A methionine lies on a strand at the surface of the target, an ASCH domain-containing protein from Galactobacter, offering a flexible, oily side chain in a site that also includes valines, a phenylalanine and several polar residues. Facing it is a minibinder of 73 residues.

Target sequence: MTEAELATLPVSEFAFPGPLRDQLVAAILDGSKTTTASLFEQYQVPGEELPQAARLEAVIDSEGRRVAAIETTQVLVVPLGQVPLEHAIAEGEGYTSVAEWRAGHERFWTSAELATELGHTPQLSDSTMVVLETFRVV

Starting binder sequence: SEEAEELVEEIVNIFAENPIDLSGVPHEELYEILKEIYELFKKVDEDPSKITEEDIEELKEIIEELKEILANQ

Folding the sequences together gives this model.
């Protein structure tokens, strides 16, 4: 994708700027990360749209630079207790079990930074609705 | 409250057997039912004692709608 085309896309932010974003962006660029997960409640905030297949977005690094375009290819909604292992592996963070994936994501979802953006700390249980996206670099 | 928790578990089991796939053409109706599920799950999680008979009926209707949606896929 050309620099001009990339500049026109909506931005996709992975984590907050810093070491975690750098790790996730590197995994997107090397092809080891093809999935991501968010809480369904995040899309209840006005102006937030549920992801849709065929959507194109620009990935930004910790410096706000647009470094890749990704296309959403699948969107699933599942309970947190039902996230499959193959999703967890494709997150590209080196997880080898759903338990590792869940511990890491619960830490992120209950972080002070996310609580500030949401206006509260999410309550998480096996029934918490999670949005799973699959994507590819285009 | 016990009835509500059982109905929530039934919905969770439906999801476990049939993940809800939103990858196709945007489905406003499906998104709206997911919003209703989210709000009821949240209400049950926060305080089951505040669940009304109307909430119970909504949970039952959601289960029927999910079964109908899945039977048509």
């Amino acid at each position: 994708m050309t620099e001009a085309e990339l500049a026109t896309l909506p931005v996709s932010e992975f984590a907050f700027p810093g070491p975690l974003r750098d790790q996730l962006v590197a995994a997107i660029l090397d092809g080891s990360k093809t999935t991501t997960a968010s809480l369904f409640e995040q899309y209840q905030v006005p102006g937030e749209e549920l992801p849709q297949a065929a959507r194109l977005e620009a990935v930004i690094d910790s410096e706000g630079r647009r470094v890749a375009a990704i296309e959403t290819t699948q969107v699933l909604v599942v309970p947190l207790g039902q996230v499959p292992l193959e999703h967890a592996i494709a997150e590209g963070e080196g997880y080898t079990s759903v338990a590792e994936w869940r511990a890491g994501h619960e830490r992120f979802w209950t972080s002070a930074e996310l609580a500030t953006e949401l206006g509260h700390t999410p309550q998480l249980s096996d029934s918490t609705m999670v949005v799973l996206e699959t994507f590819r670099v285009v | 409250s016990e009835e509500a928790e059982e109905l929530v578990e039934e919905i969770v089991n439906i999801f476990a057997e049939n993940p809800i796939d939103l990858s196709g053409v945007p489905h406003e109706e499906l998104y709206e039912i997911l919003k209703e599920i989210y709000e009821l799950f949240k209400k049950v999680d926060e305080d089951p004692s505040k669940i009304t008979e109307e909430d119970i009926e909504e949970l039952k209707e959601i289960i029927e709608e999910l079964k109908e949606i899945l039977a048509n896929q």

All structures and binding effects described here are computed, not measured.

The methionine is the target's M129. The binder's second helix covers it and target F40, the first helix rests against target P79, and the loop between them makes backbone hydrogen bonds with target V75 and V77. Each candidate changes the binder, working from the best design so far, initially the starting design.

Binder I20, in the loop, pairs its backbone with that of target V77. Does I20L leave the binder's affinity intact?

Result: Yes, predicted affinity is intact. L20 makes the same hydrogen bond, though binder K35 loses touch with target F40. A backbone bond probably cares little which of these similar side chains is attached. The change is not kept.

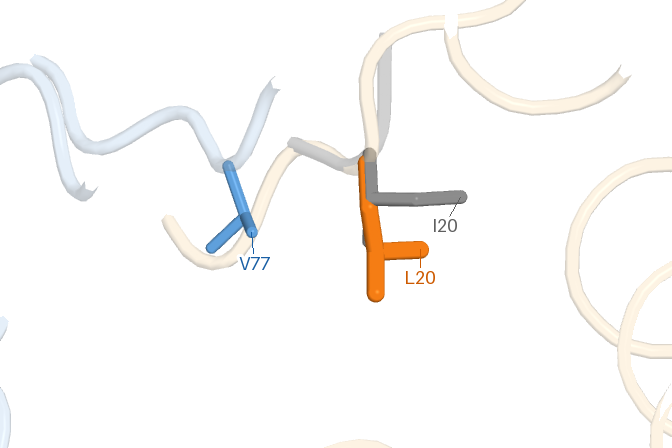
I20L beside target V77, with the old side chain in gray, the new one in orange and the target in blue. These views use one predicted model apiece and draw its polar contacts as dashes; the text counts only contacts that most of the models share.

Binder G24, in the loop, has no lasting contact with the target, while F41, on the second helix, leans on target S127. How would you characterise the effect of G24N with F41T?

Result: Unfavourable: predicted binding suffers. Neither new residue holds a contact, although binder F15 now reaches target M129. Losing the large ring may be the cost, but so may replacing a flexible glycine. Both changes are dropped.

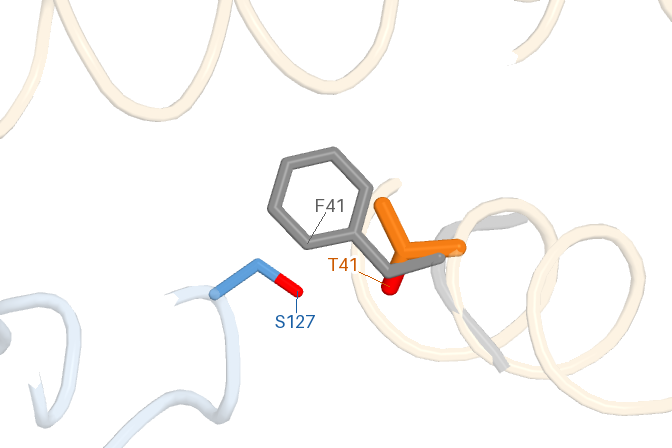
F41T shown with target S127.

In the binder's loop, P26 touches target Q52, and on its second helix D45 just grazes target S125 and S127. Is the interaction likely to be reinforced by P26S with D45H?

Result: No, it is predicted to stay much as it is. S26 gives up the loop contact, while binder H45 and E46 meet target Q123 and binder Y31 hydrogen-bonds to target Q44. Gains and losses may cancel, and the starting design stays.

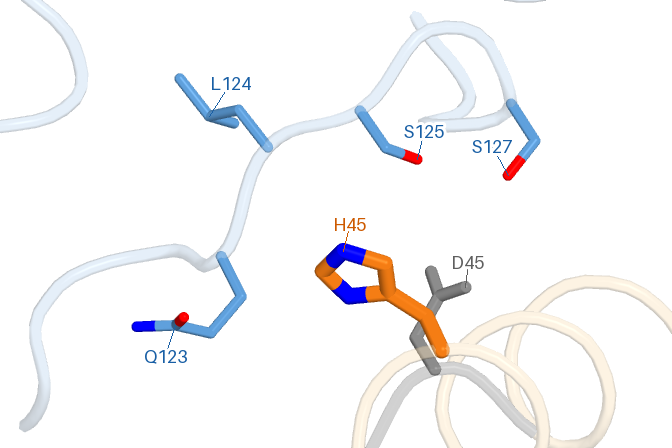
D45H near target Q123, L124, S125 and S127.

The binder's loop residue D21 lies against target L76. Would reversing its charge with D21K hurt how the binder sticks?

Result: No, no real effect is expected. K21 still meets L76, though binder S23 loses its hydrogen bond to the backbone of target V75 and binder K35 leaves target F40. With an uncharged partner, the sign of the charge seems to matter little. D21 stays.

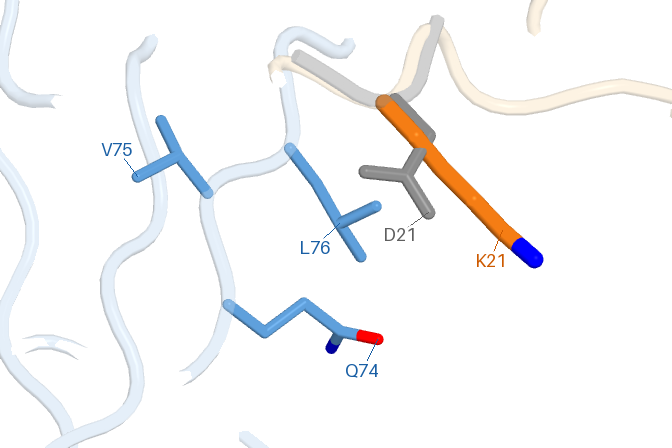
D21K alongside target Q74, V75 and L76.

On the binder's first helix, V12 sits against target P79 and S127. What is the expected affinity change for the V12H variant?

Result: A large predicted increase. H12 keeps both contacts, adds target D126 and hydrogen-bonds to target Q82 and S127. Binder F15 gains target V78 and M129, and binder D21 bonds to target Q74, while binder A16, L34 and K35 lose some packing. Histidine probably suits this spot because its ring can lie against proline while its nitrogens engage the polar neighbours. This becomes the best design so far.

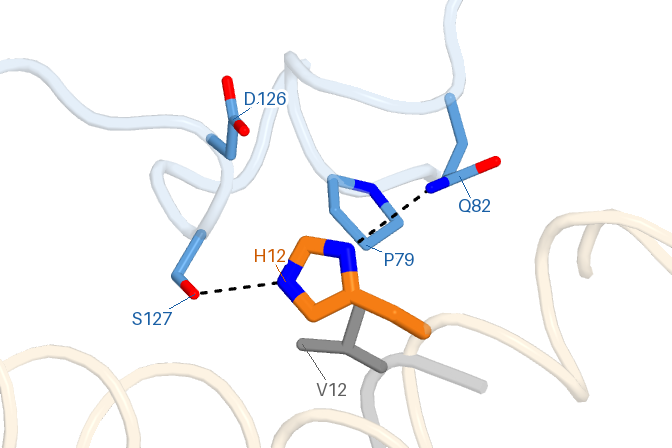
V12H among target P79, Q82, D126 and S127.

Further along that helix, binder F15 covers target V78, P79 and M129, and binder A16 only brushes target Q82. Should you expect F15Y with A16L to leave binding intact, or change it?

Result: Change it, much for the worse, by prediction. L16 reaches Q82, but Y15 retains only P79, and binder H12 loses target D126 and its bond to target S127. A hydroxyl may be unwelcome in the oily patch, or leucine may crowd the histidine. Neither change is kept.

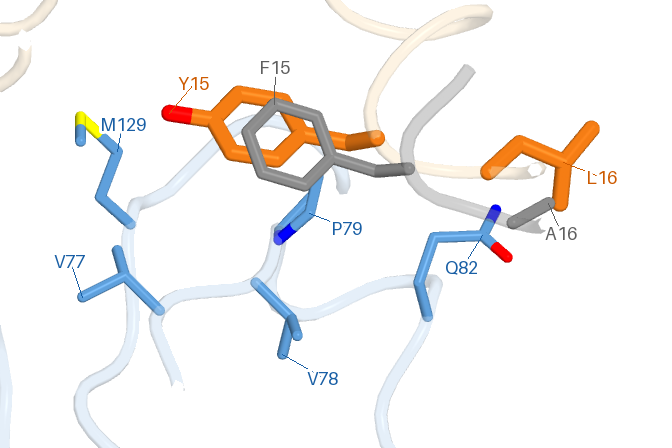
F15Y and A16L with target V77, V78, P79, Q82 and M129.

Binder H12 bonds to target Q82 and S127, and binder F41 now rests on target S127 and M129. Does H12V with F41A leave affinity intact?

Result: No, modelled affinity drops sharply. V12 touches target P79 and S127 without hydrogen bonds, and A41 makes no lasting contact. Undoing the histidine gain could explain a large loss by itself, so the alanine's share is unclear. The V12H design stands.

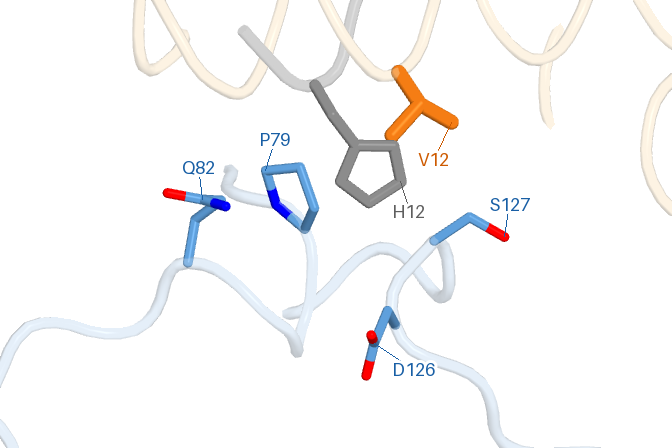
H12V with target P79, Q82, D126 and S127.

Y38, on the binder's second helix, lies across target F40, E41 and Q44. How would you characterise the effect of Y38W?

Result: Neutral: computed binding is essentially unaltered. W38 keeps those partners and adds target M129. Either large aromatic ring apparently serves here, and an added contact need not bring a benefit. Y38 is retained.

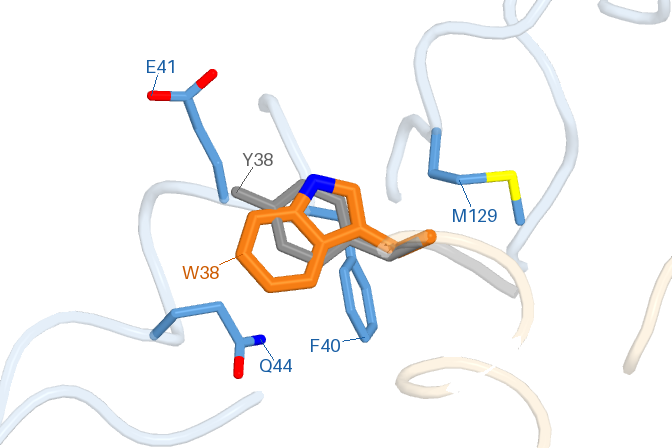
Y38W facing target F40, E41, Q44 and M129.

Binder D21 bonds to target Q74 and touches L76, while binder F41 covers target S127 and M129. Is the interaction likely to be reinforced by D21Y with F41D?

Result: No, it is predicted to be badly undermined. Y21 lies against Q74 and L76 without the hydrogen bond, and D41 hardly reaches S127. Binder H12 loses target P79, D126 and its bond to S127. A charge replacing a ring beside methionine is a plausible cause, though the tyrosine may contribute. Both are discarded.

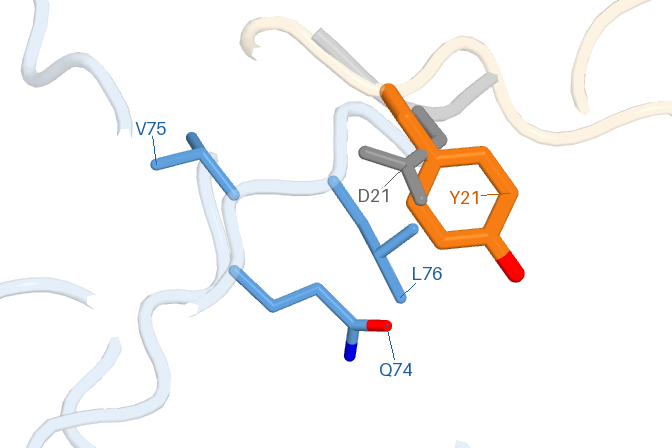
D21Y next to target Q74, V75 and L76.

E46, on the binder's second helix, makes only glancing contact with target Q123. Would E46R hurt how the binder sticks?

Result: No, the prediction shows no real effect. R46 lies along Q123 and hydrogen-bonds to it, but such a bond may do little more than replace bonds to water. The change is not carried forward.

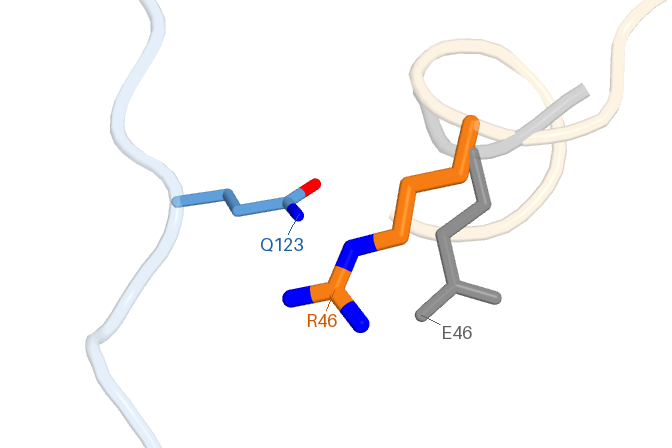
E46R beside target Q123.

Binder H12 nestles among target P79, Q82, D126 and S127, and binder D21 meets target Q74 and L76. What is the expected affinity change for H12T with D21N?

Result: A large predicted decrease. T12 keeps only P79 and N21 only L76. Binder F15 also loses target V78, and binder F41 loses target M129. Threonine is polar but probably too short to bridge as histidine does, although the two changes cannot be separated. Neither is kept.

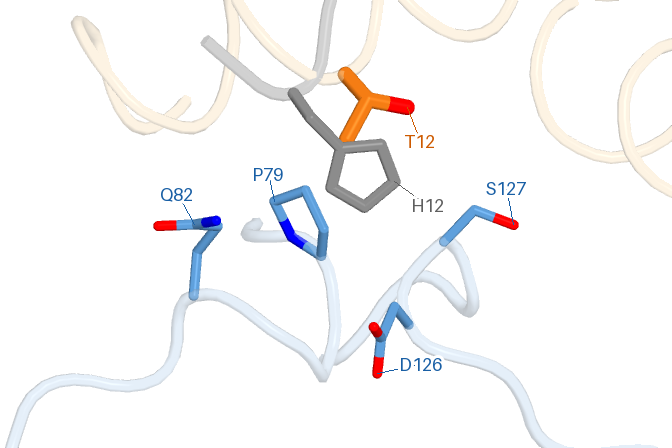
H12T shown with target P79, Q82, D126 and S127.

The binder's F15 and F41 both touch target M129, the first also meeting target V78 and P79, the second target S127. Should you expect F15V with F41P to leave binding intact, or change it?

Result: Change it, with a far worse prediction. No reliable bound arrangement emerges, so new contacts cannot be described. Removing both rings strips away oily surface, and proline may also distort the second helix. The candidate is set aside.

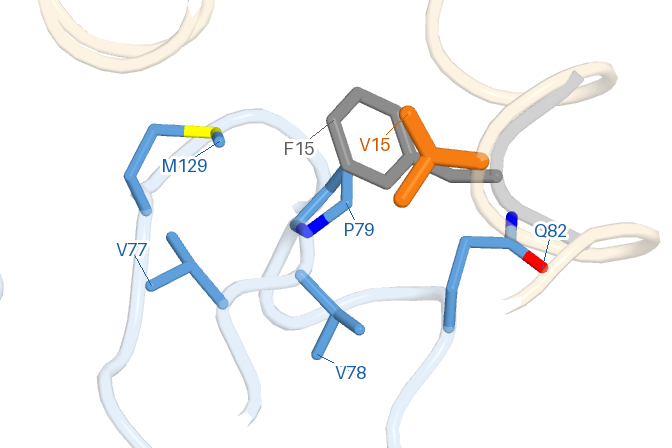
F15V laid onto the earlier design's pose, with target V77, V78, P79, Q82 and M129.

Now consider binder F41 alone, in its place against target S127 and M129. Does F41W leave affinity intact?

Result: No, predicted affinity falls steeply. W41 keeps both partners, and binder L22, L34 and K35 even gain contacts, but binder H12 loses target D126 and all contact with S127. The larger ring probably disturbs the histidine, with which it shares that serine. F41 stays.

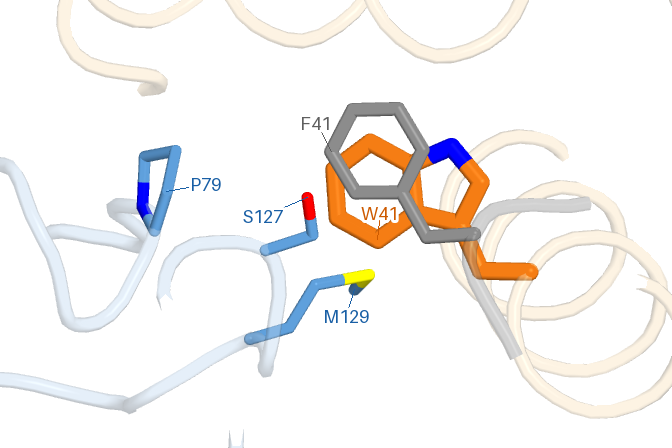
F41W near target P79, S127 and M129.

On the binder's second helix, Y31 touches target F40 and L50 and bonds to Q44, while F41 meets target S127 and M129. How would you characterise the effect of Y31K with F41D?

Result: Strongly unfavourable: modelled binding suffers greatly. K31 holds only L50, D41 has no stable partner, and binder H12 again loses target P79, D126 and its bond to S127. Trading two rings for charges likely weakens the oily interface, in unknown proportions. Both changes are dropped.

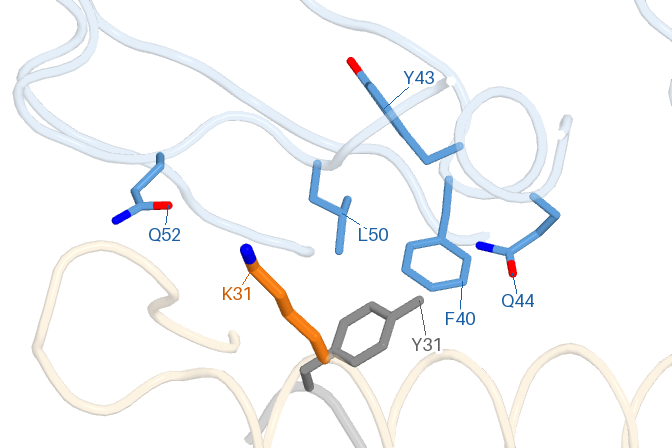
Y31K with target F40, Y43, Q44, L50 and Q52.

Neither V25, in the binder's loop, nor L70, on its third helix, keeps any regular contact with the target. Is the interaction likely to be reinforced by V25G with L70V?

Result: Yes, it is predicted to be reinforced. G25 and V70 also lack lasting contacts, and binder D21 loses its bond to target Q74, so the contacts do not explain the gain. The loop or the binder's own packing may settle differently. Both changes join H12 in the best design so far.

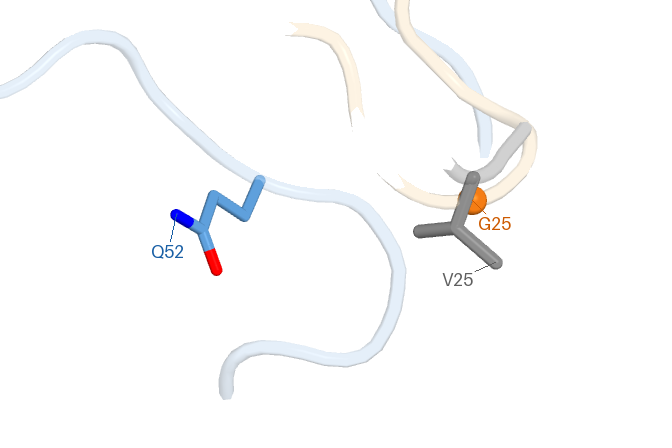
V25G shown with target Q52.

In this design, binder F41 still rests on target S127 and M129. Would F41M hurt how the binder sticks?

Result: Yes, it is predicted to hurt. M41 keeps both partners. Binder Y38 gains target M129 as binder I37 loses it, and the loop adds contacts with target A53 and L50. A flexible chain probably fills this space less well than phenylalanine's flat ring. The change is not kept.

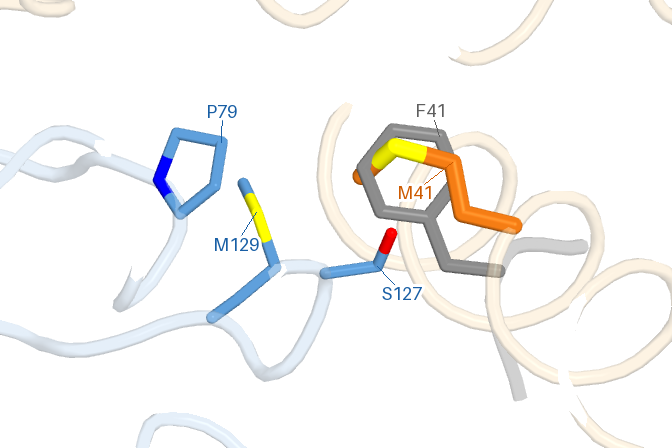
F41M beside target P79, S127 and M129.

The best design overall carries V12H, V25G and L70V, and is predicted to bind far better than the starting design, with a confidently modelled interface.

Final binder sequence: SEEAEELVEEIHNIFAENPIDLSGGPHEELYEILKEIYELFKKVDEDPSKITEEDIEELKEIIEELKEIVANQ

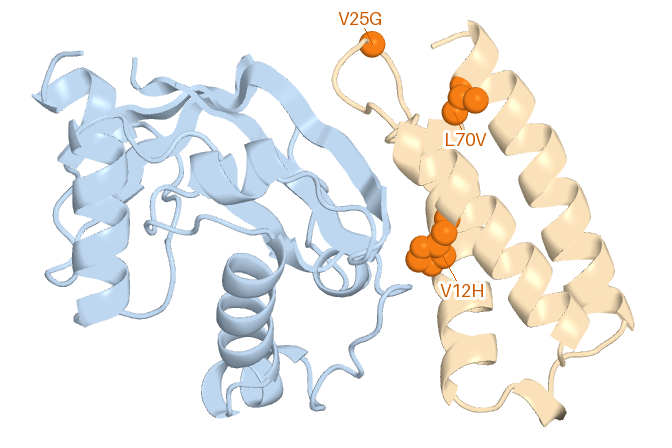
The whole final complex, with the target in pale blue, the binder in pale orange and the side chains that differ from the start as orange spheres.

Against this target, the predictions favour a histidine at binder position 12, lying on target P79 and bonding to target Q82 and S127. They favour phenylalanines at binder positions 15 and 41, both touching target M129. Position 41 is particular about shape, since tryptophan and methionine each fare worse, while the case for F15 rests on paired changes. Aromatic residues at binder positions 31 and 38 cover target F40, with tyrosine or tryptophan serving at 38, and the oily binder residues L34 and I37 fill in nearby.

Binder positions 20 to 23 hold the target's strand largely through backbone hydrogen bonds, and tolerate leucine at 20 or lysine at 21. Glycine at 25 and valine at 70 are favoured as a pair, whereas extra contacts with target Q123 bring no clear predicted gain. The predictions argue against small, charged or helix-breaking replacements for the interface rings, although these appear only in pairs, and against changes that pull binder H12 away from target S127.